Designing a nanobody against a Pontiella desulfatans nucleotidyltransferase domain protein

The target is a polymerase beta nucleotidyltransferase domain-containing protein from Pontiella desulfatans, and this sequence may be just one domain of it. The site spans helices, strands and loops, mixing aspartates with nonpolar side chains.

Target sequence: MAFGLTDKDIELIRSAIEQHREIDEVLVFGSRAMGNHKVGSDVDLAVKGNGVSLRTISSLSSRLNEEAPLPYQFDVIDYATIDTPALIEHIDVHGKALYQRKERAE

Starting nanobody, 116 residues: EVKLVESGGGLVQPGGSLRLSCAASGSDSNLLLMGWYRQTPGKQRDLVADILRSGTTFYGDSVKGRFTISRDNTKNTVYLQMNSLKPEDTAVYYCYGKNTFGTNYWGQGTQVTVSS

Here is the predicted structure of the unmutated complex.
């Protein structure tokens, strides 16, 4: 069980991400990446990819929060839009990959 | 759009405390990141503290251990408890927010003055 998520949860999350060919990588950040989350904490996801758009973020967020049978609230953000240095450093240092598109990761 | 309204600034003696509040209102006011930046004349805005909707906090080095950020997601409100205040904490404090689409919002600022 990674990030306080079951293997089934992770597979459902990955399946939702896979539907968006523009996404290259998704990192878990925040308390679940640091291993100190409280019960009921949101799942914070940073999305990377050259073609990632507002539509990408909207669609993935809706799929995870409204459609998939997952009991969590997801915070989905495009990494490229983050302009706050403390958050960038947190993601870069503590963020952990939940999804990497195989063609990019090899 | 989102509007951020700060309150709680004022004059305080060194060693004193203040509590700042900032309420977000408007459409899409459930912000991913909320926090506080401060600015003295002639300088850029510096991070004081940020907090994610999920509760993870970030602090500037000069305030770590003295300031505490918190948020009430049901009220879309962020708070900054400032203890052990020093003259160098004197600045205009701006409420800050970012939504999940990357849009930044800024309050109008509230003056905090630490002086004997």
């Amino acid at each position: 069980m990674a990030f306080g998520l079951t293997d089934k949860d992770i597979e459902l999350i990955r399946s939702a991400i896979e539907q968006h060919r523009e996404i290259d990588e998704v990192l878990v950040f925040g308390s679940r990446a640091m291993g100190n989350h409280k019960v009921g904490s949101d799942v914070d996801l940073a999305v990377k990819g050259n073609g990632v758009s507002l539509r990408t973020i909207s669609s993935l967020s809706s799929r995870l929060n409204e459609e998939a049978p997952l009991p969590y609230q997801f915070d989905v953000i495009d990494y490229a839009t983050i302009d706050t240095p403390a958050l960038i450093e947190h993601i870069d240092v503590h963020g952990k990959a939940l999804y990497q598109r195989k063609e990019r990761a090899e | 759009e989102v509007k951020l309204v700060e309150s709680g600034g004022g004059l305080v003696q060194p060693g004193g405390s203040l509590r700042l509040s900032c309420a977000a209102s408007g459409s899409d006011s459930n912000l991913l990141l909320m926090g506080w930046y401060r600015q003295t004349p002639g300088k850029q805005r510096d991070l004081v503290a940020d907090i994610l909707r999920s509760g993870t906090t970030f602090y500037g080095d000069s305030v770590k251990g003295r300031f505490t950020i918190s948020r009430d997601n049901t009220k879309n409100t962020v708070y900054l408890q400032m203890n052990s205040l020093k003259p160098e904490d004197t600045a205009v404090y701006y409420c800050y927010g970012k939504n999940t689409f990357g849009t930044n919002y800024w309050g109008q600022g509230t003056q905090v003055t630490v002086s004997s």

Numbering runs sequentially along each chain rather than following an antibody scheme. All structures and outcomes are computed, not measured, so binding changes reflect how favorable each predicted interface looks.

At the start, the nanobody's CDR1 loop lies against target D75 and I77. CDR2 reaches from target D42 and D44 to A86, L87 and H90, while CDR3 meets target T81, D83, T84 and the helix bearing L54 and I57. Every substitution is in the nanobody, and each candidate is built on and compared with the current lead, initially this starting design.

Q: What does F58→L in CDR2 do?

A: It is expected to reduce affinity sharply. F58 rests against target A86, L87 and H90, and with leucine the prediction finds no reliable binding pose. Leucine is also hydrophobic, so this helical surface probably needs the ring's size or flat shape.

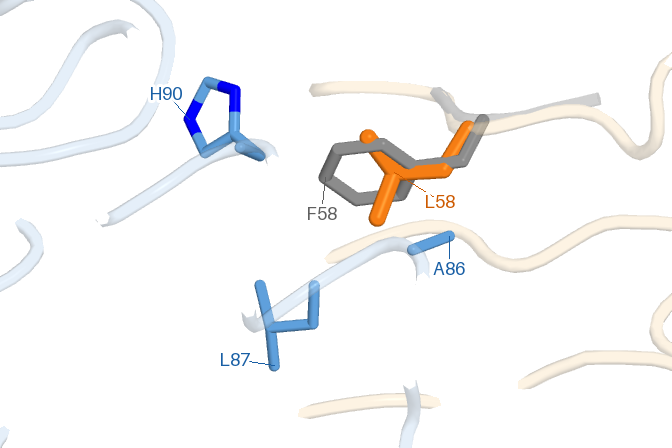
F58→L beside target A86, L87 and H90, with the old side chain gray, the new one orange and target residues blue. Each close-up shows one of several predicted models, with close polar atoms joined by dashes; the text counts only contacts that most of the models share.

Q: How does T100→I/F101→G in CDR3 fare?

A: It comes out far behind in the prediction. T100 only grazes target I57, V76, I77 and D78, while F101 lies against target L54, I57 and S58. The candidate has no dependable pose. Isoleucine adds bulk and glycine loosens the backbone, but their effects cannot be separated.

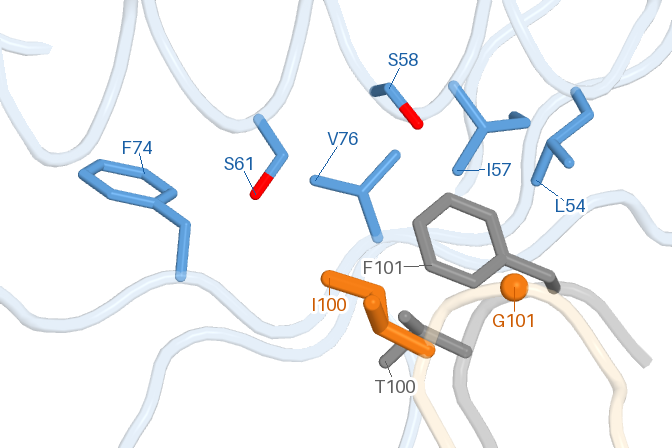
T100→I/F101→G near target L54, I57, S58, S61, F74 and V76.

Q: And L33→F/F101→G/N104→S?

A: This candidate underperforms badly in silico, with no convincing placement on the target. In the current lead, CDR1's L33 brushes target T84 and L87, and CDR3's N104 hydrogen-bonds to target D83. Crowding at 33 or glycine's flexibility at 101 could matter, though no substitution is isolated.

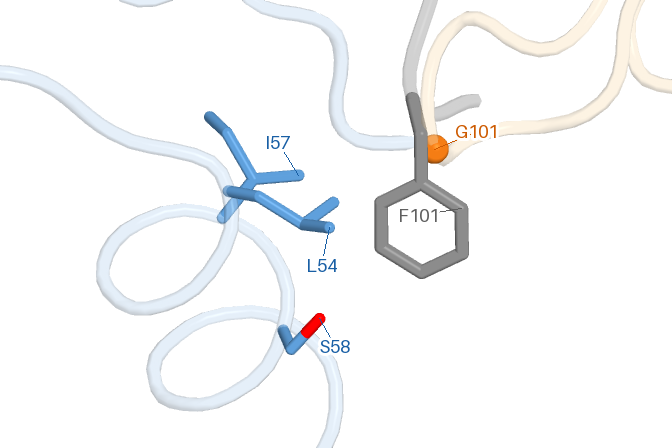
F101→G with target L54, I57 and S58.

Q: What comes of L33→F/L52→N/R53→K?

A: A large drop in affinity is predicted, and the pose becomes uncertain. In CDR2, L52 leans on target F29, and R53 forms salt bridges with target D42 and D75. Lysine keeps the charge, so the likelier suspects are a polar amide facing F29 and the larger ring at 33.

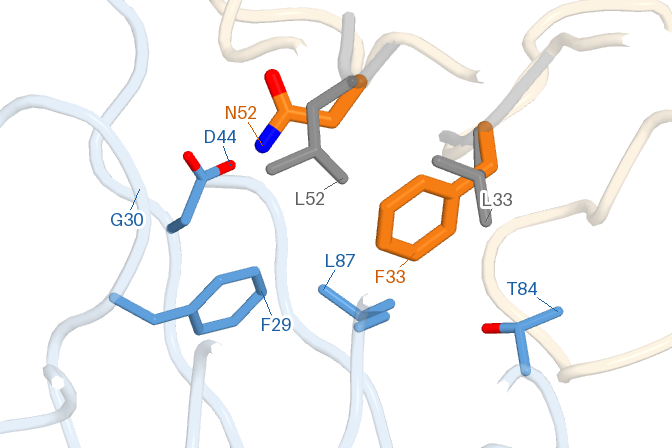
L33→F and L52→N, overlaid on the earlier design's pose, near target F29, G30, D44, T84 and L87.

Q: What about S54→Q/F101→A?

A: The pair falls far behind in the prediction and yields no trustworthy pose. CDR2's S54 hydrogen-bonds to target D44, and glutamine may be too long to do so from the same spot. Alanine also removes the ring at 101, so the cause stays open.

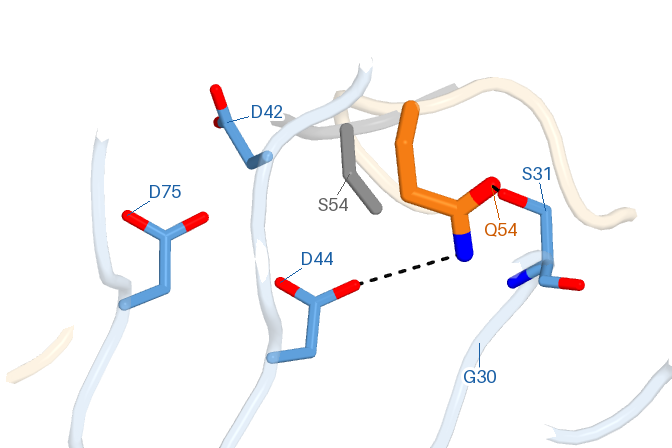
S54→Q among target G30, S31, D42, D44 and D75.

Q: How does T56→N/F58→N/Y96→E compare?

A: It is expected to reduce affinity greatly, and no pose is well supported. CDR2's T56 touches target G30 and hydrogen-bonds to the backbone of target S31, while CDR3's Y96 rests on target T84. Losing the rings at 58 and 96, or bringing a negative charge near target D83, could each contribute.

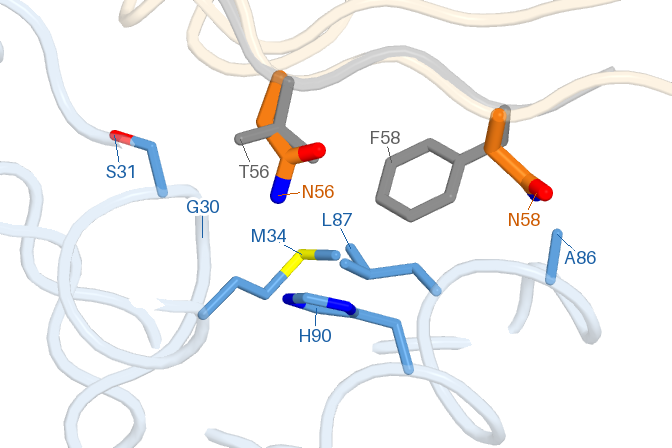
T56→N and F58→N, overlaid on the earlier design's pose, with target G30, S31, M34, A86, L87 and H90.

Q: What happens with K98→A/T100→H/N104→D, all in CDR3?

A: The candidate heavily underperforms in silico, without a settled pose. K98 hydrogen-bonds to the backbone of target T81 and pairs its charge with target D83. Removing it while turning N104 into an acid plausibly replaces attraction to D83 with repulsion. The histidine's share is unknown.

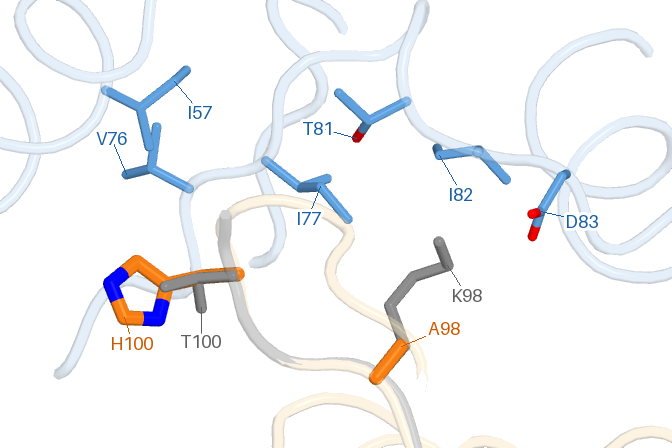
T100→H and K98→A, overlaid on the earlier design's pose, near target I57, V76, I77, T81, I82 and D83.

Q: What does S54→N do by itself?

A: It comes out far behind in the prediction. Serine's hydrogen bond to target D44 gives way to a complex that cannot be modelled reliably. Asparagine can donate hydrogen bonds too, so size or geometry is the likely problem, which also fits the glutamine candidate.

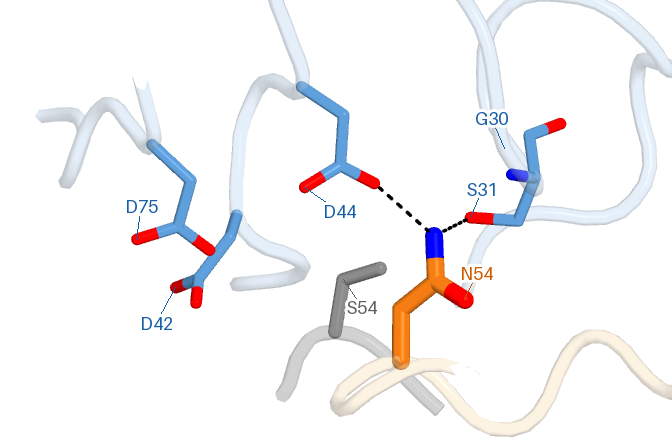
S54→N with target G30, S31, D42, D44 and D75.

Q: Where does L52→N/N104→K land?

A: Predicted affinity falls steeply, and no clear pose emerges. Lysine could in principle pair with target D83, but it is much longer than the asparagine bonded there. L52→N again takes a nonpolar partner from target F29. Either could be responsible.

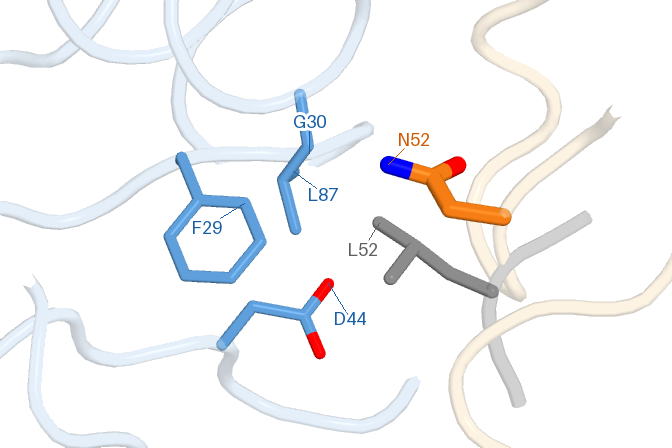
L52→N near target F29, G30, D44 and L87.

Q: What is the effect of F101→D?

A: It is expected to enhance affinity greatly, and it becomes the current lead. Phenylalanine lay against target L54, I57 and S58, whereas aspartate only skims L54. The contacts do not explain the gain. Evidently the ring is dispensable, so its loss alone is a poor explanation for the earlier glycine and alanine candidates.

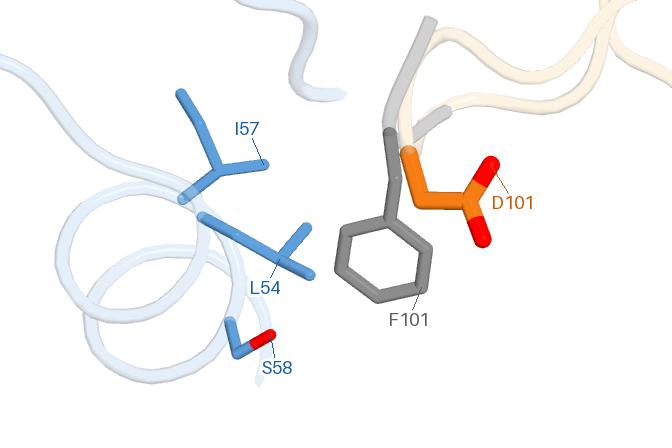
F101→D beside target L54, I57 and S58.

Q: With D101 in place, how does R53→Q/Y96→K/K98→Y do?

A: It underperforms in silico by a wide margin and has no credible pose. The substitutions remove the positive charges facing target D42, D75 and D83, along with the ring on target T84. The new lysine at 96 apparently cannot compensate, suggesting that the placement of charge matters.

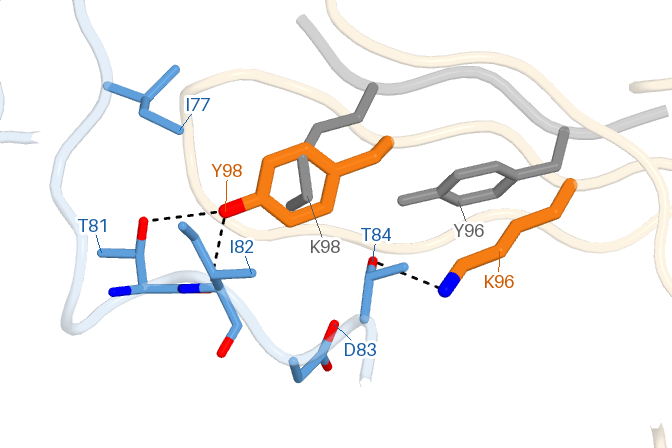
K98→Y and Y96→K near target I77, T81, I82, D83 and T84.

Q: What about R53→K/Y96→H?

A: This pair comes out ahead in the prediction and is carried forward as the current lead. K53 keeps arginine's salt bridges to target D42 and D75, so either base can serve there. H96 makes only slight contact with target T84, where tyrosine sat snugly, and the nanobody's T100 now settles against target D75. Neither substitution can be credited alone.

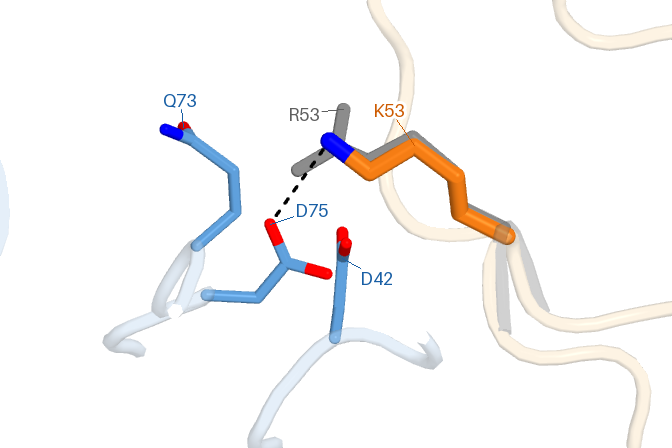
R53→K with target D42, Q73 and D75.

Q: What follows from L32→Y/H96→Y/N104→S?

A: The candidate outperforms the current lead in silico and replaces it. In CDR1, Y32 retains leucine's contacts with target D75 and I77 and extends to target L87. The restored Y96 rests on target T84 and hydrogen-bonds to target D83, and S104 preserves asparagine's bond to D83.

Nearby, the nanobody's T100 shifts from target D75 to I77, and its L52 gives up a contact with target L87. Tyrosine's broad ring and hydroxyl plausibly suit this mixed surface, but the gain belongs to the set.

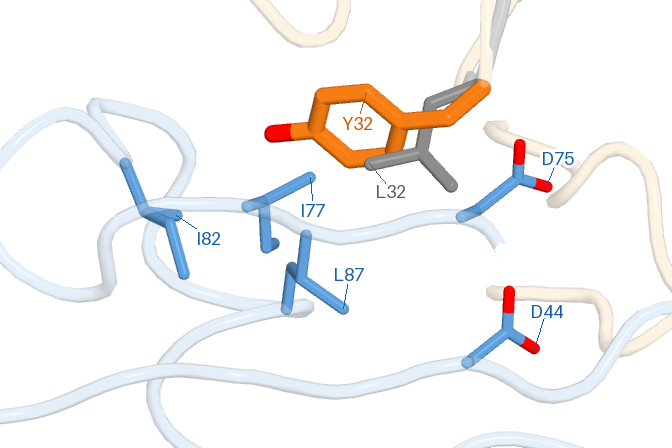
L32→Y among target D44, D75, I77, I82 and L87.

Q: How does L33→V/L52→N/Y96→D turn out?

A: It is expected to reduce affinity severely, with no reliable pose. In the current lead, L33 and Y96 both lie against target T84. Valine shortens one, and aspartate replaces the other with a charge that may repel target D83. L52→N again alters the partner of target F29, so blame cannot be assigned.

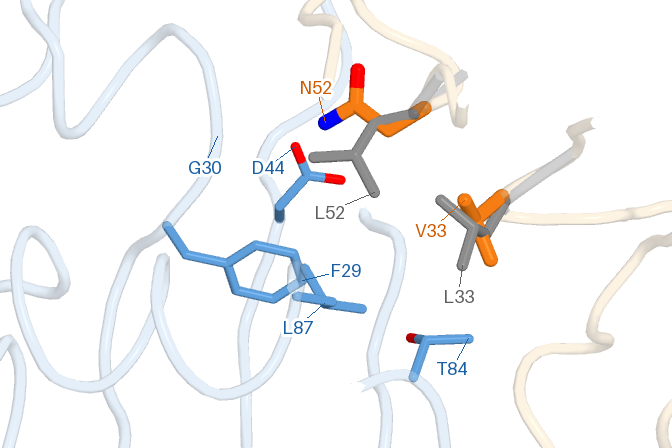
L52→N and L33→V, overlaid on the earlier design's pose, with target F29, G30, D44, T84 and L87.

Q: What does L52→A do alone?

A: It finishes far behind in the prediction, which cannot place it convincingly. Alanine is nonpolar but probably too short to reach target F29 as leucine does. Together with the asparagine candidates, this suggests that position 52 needs hydrophobic bulk.

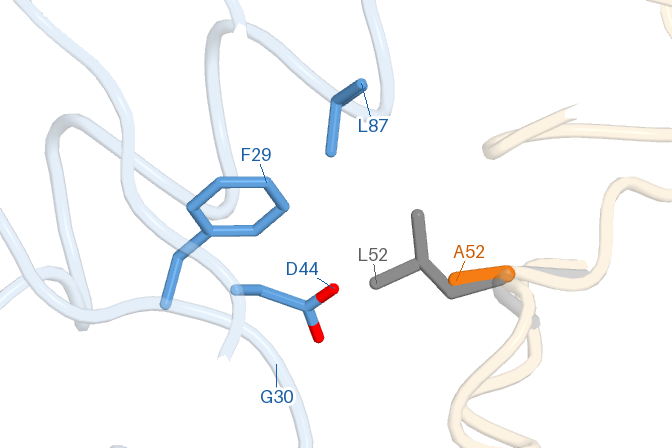
L52→A, overlaid on the earlier design's pose, near target F29, G30, D44 and L87.

Q: And D50→N in CDR2?

A: Predicted affinity is about unchanged, and the current lead stays. Both side chains only graze target T84, suggesting that the charge at 50 matters little. The nanobody's K53 loses its salt bridge to target D75 without an evident cost.

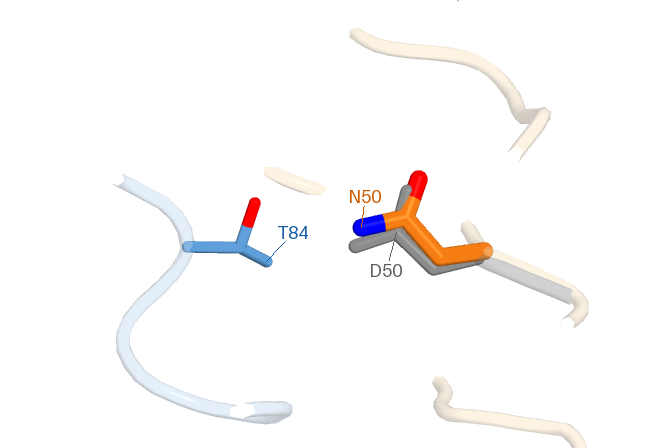
D50→N beside target T84.

Q: What happens with N30→Y/Y32→Q/T100→V?

A: The candidate strongly underperforms in silico, and its pose is unresolved. CDR1's N30 has no stable target contact, and valine is close in shape to T100, which rests on target I77. Losing the Y32 ring against target D75, I77 and L87 is therefore a reasonable but unproven suspect.

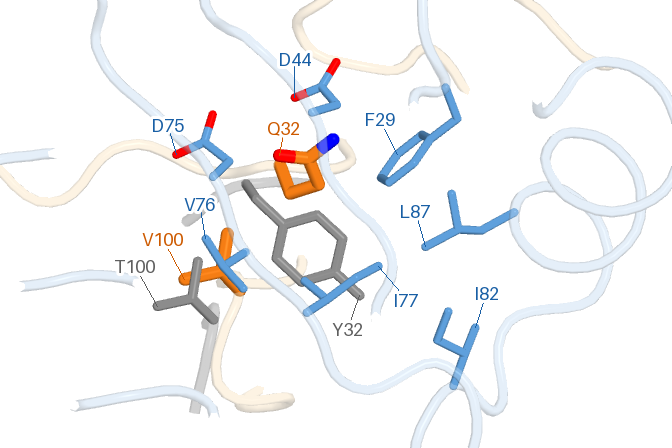
Y32→Q and T100→V near target F29, D44, D75, V76, I77, I82 and L87.

The best design overall carries L32→Y/R53→K/F101→D/N104→S, with position 96 back at its original tyrosine. It comes out far ahead of the start in the prediction, with a confidently modelled interface.

Final nanobody: EVKLVESGGGLVQPGGSLRLSCAASGSDSNLYLMGWYRQTPGKQRDLVADILKSGTTFYGDSVKGRFTISRDNTKNTVYLQMNSLKPEDTAVYYCYGKNTDGTSYWGQGTQVTVSS

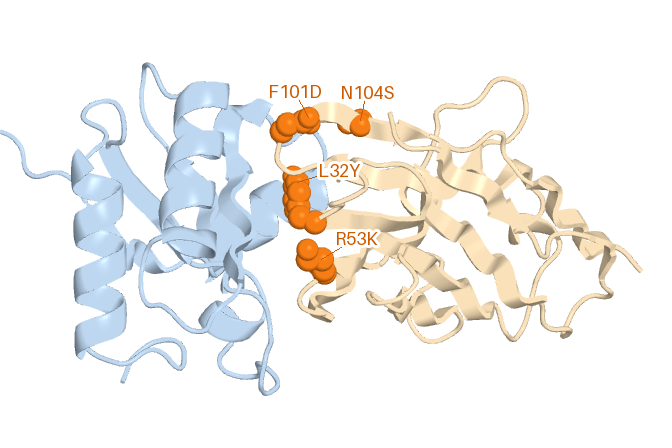
The whole final complex, with the target pale blue, the nanobody pale orange and side chains that differ from the start as orange spheres.

For this target, the predictions favor well-fitted nonpolar contacts alongside polar partners for its aspartates. Single substitutions give the clearest guidance on the nanobody: an aromatic ring at 58 against target A86, L87 and H90, leucine's bulk at 52 against target F29, and a small serine at 54 for target D44. At 101, aspartate is much preferred to phenylalanine, for reasons the contacts leave unclear.

Less directly, they favor lysine or arginine at 53 for target D42 and D75, lysine at 98 for target T81 and D83, and a compact hydrogen-bond donor at 104, also for D83. Tyrosines at 32 and 96 cover target I77, L87 and T84, supported by the nanobody's L33 and T100, while its T56 bonds to the backbone of target S31.

The predictions argue against shrinking 52 or 58 and against enlarging 54. More tentatively, since these changes come only in combinations, they discourage removing the positive charges at 53 and 98 or placing acids at 96 and 104, close to target D83.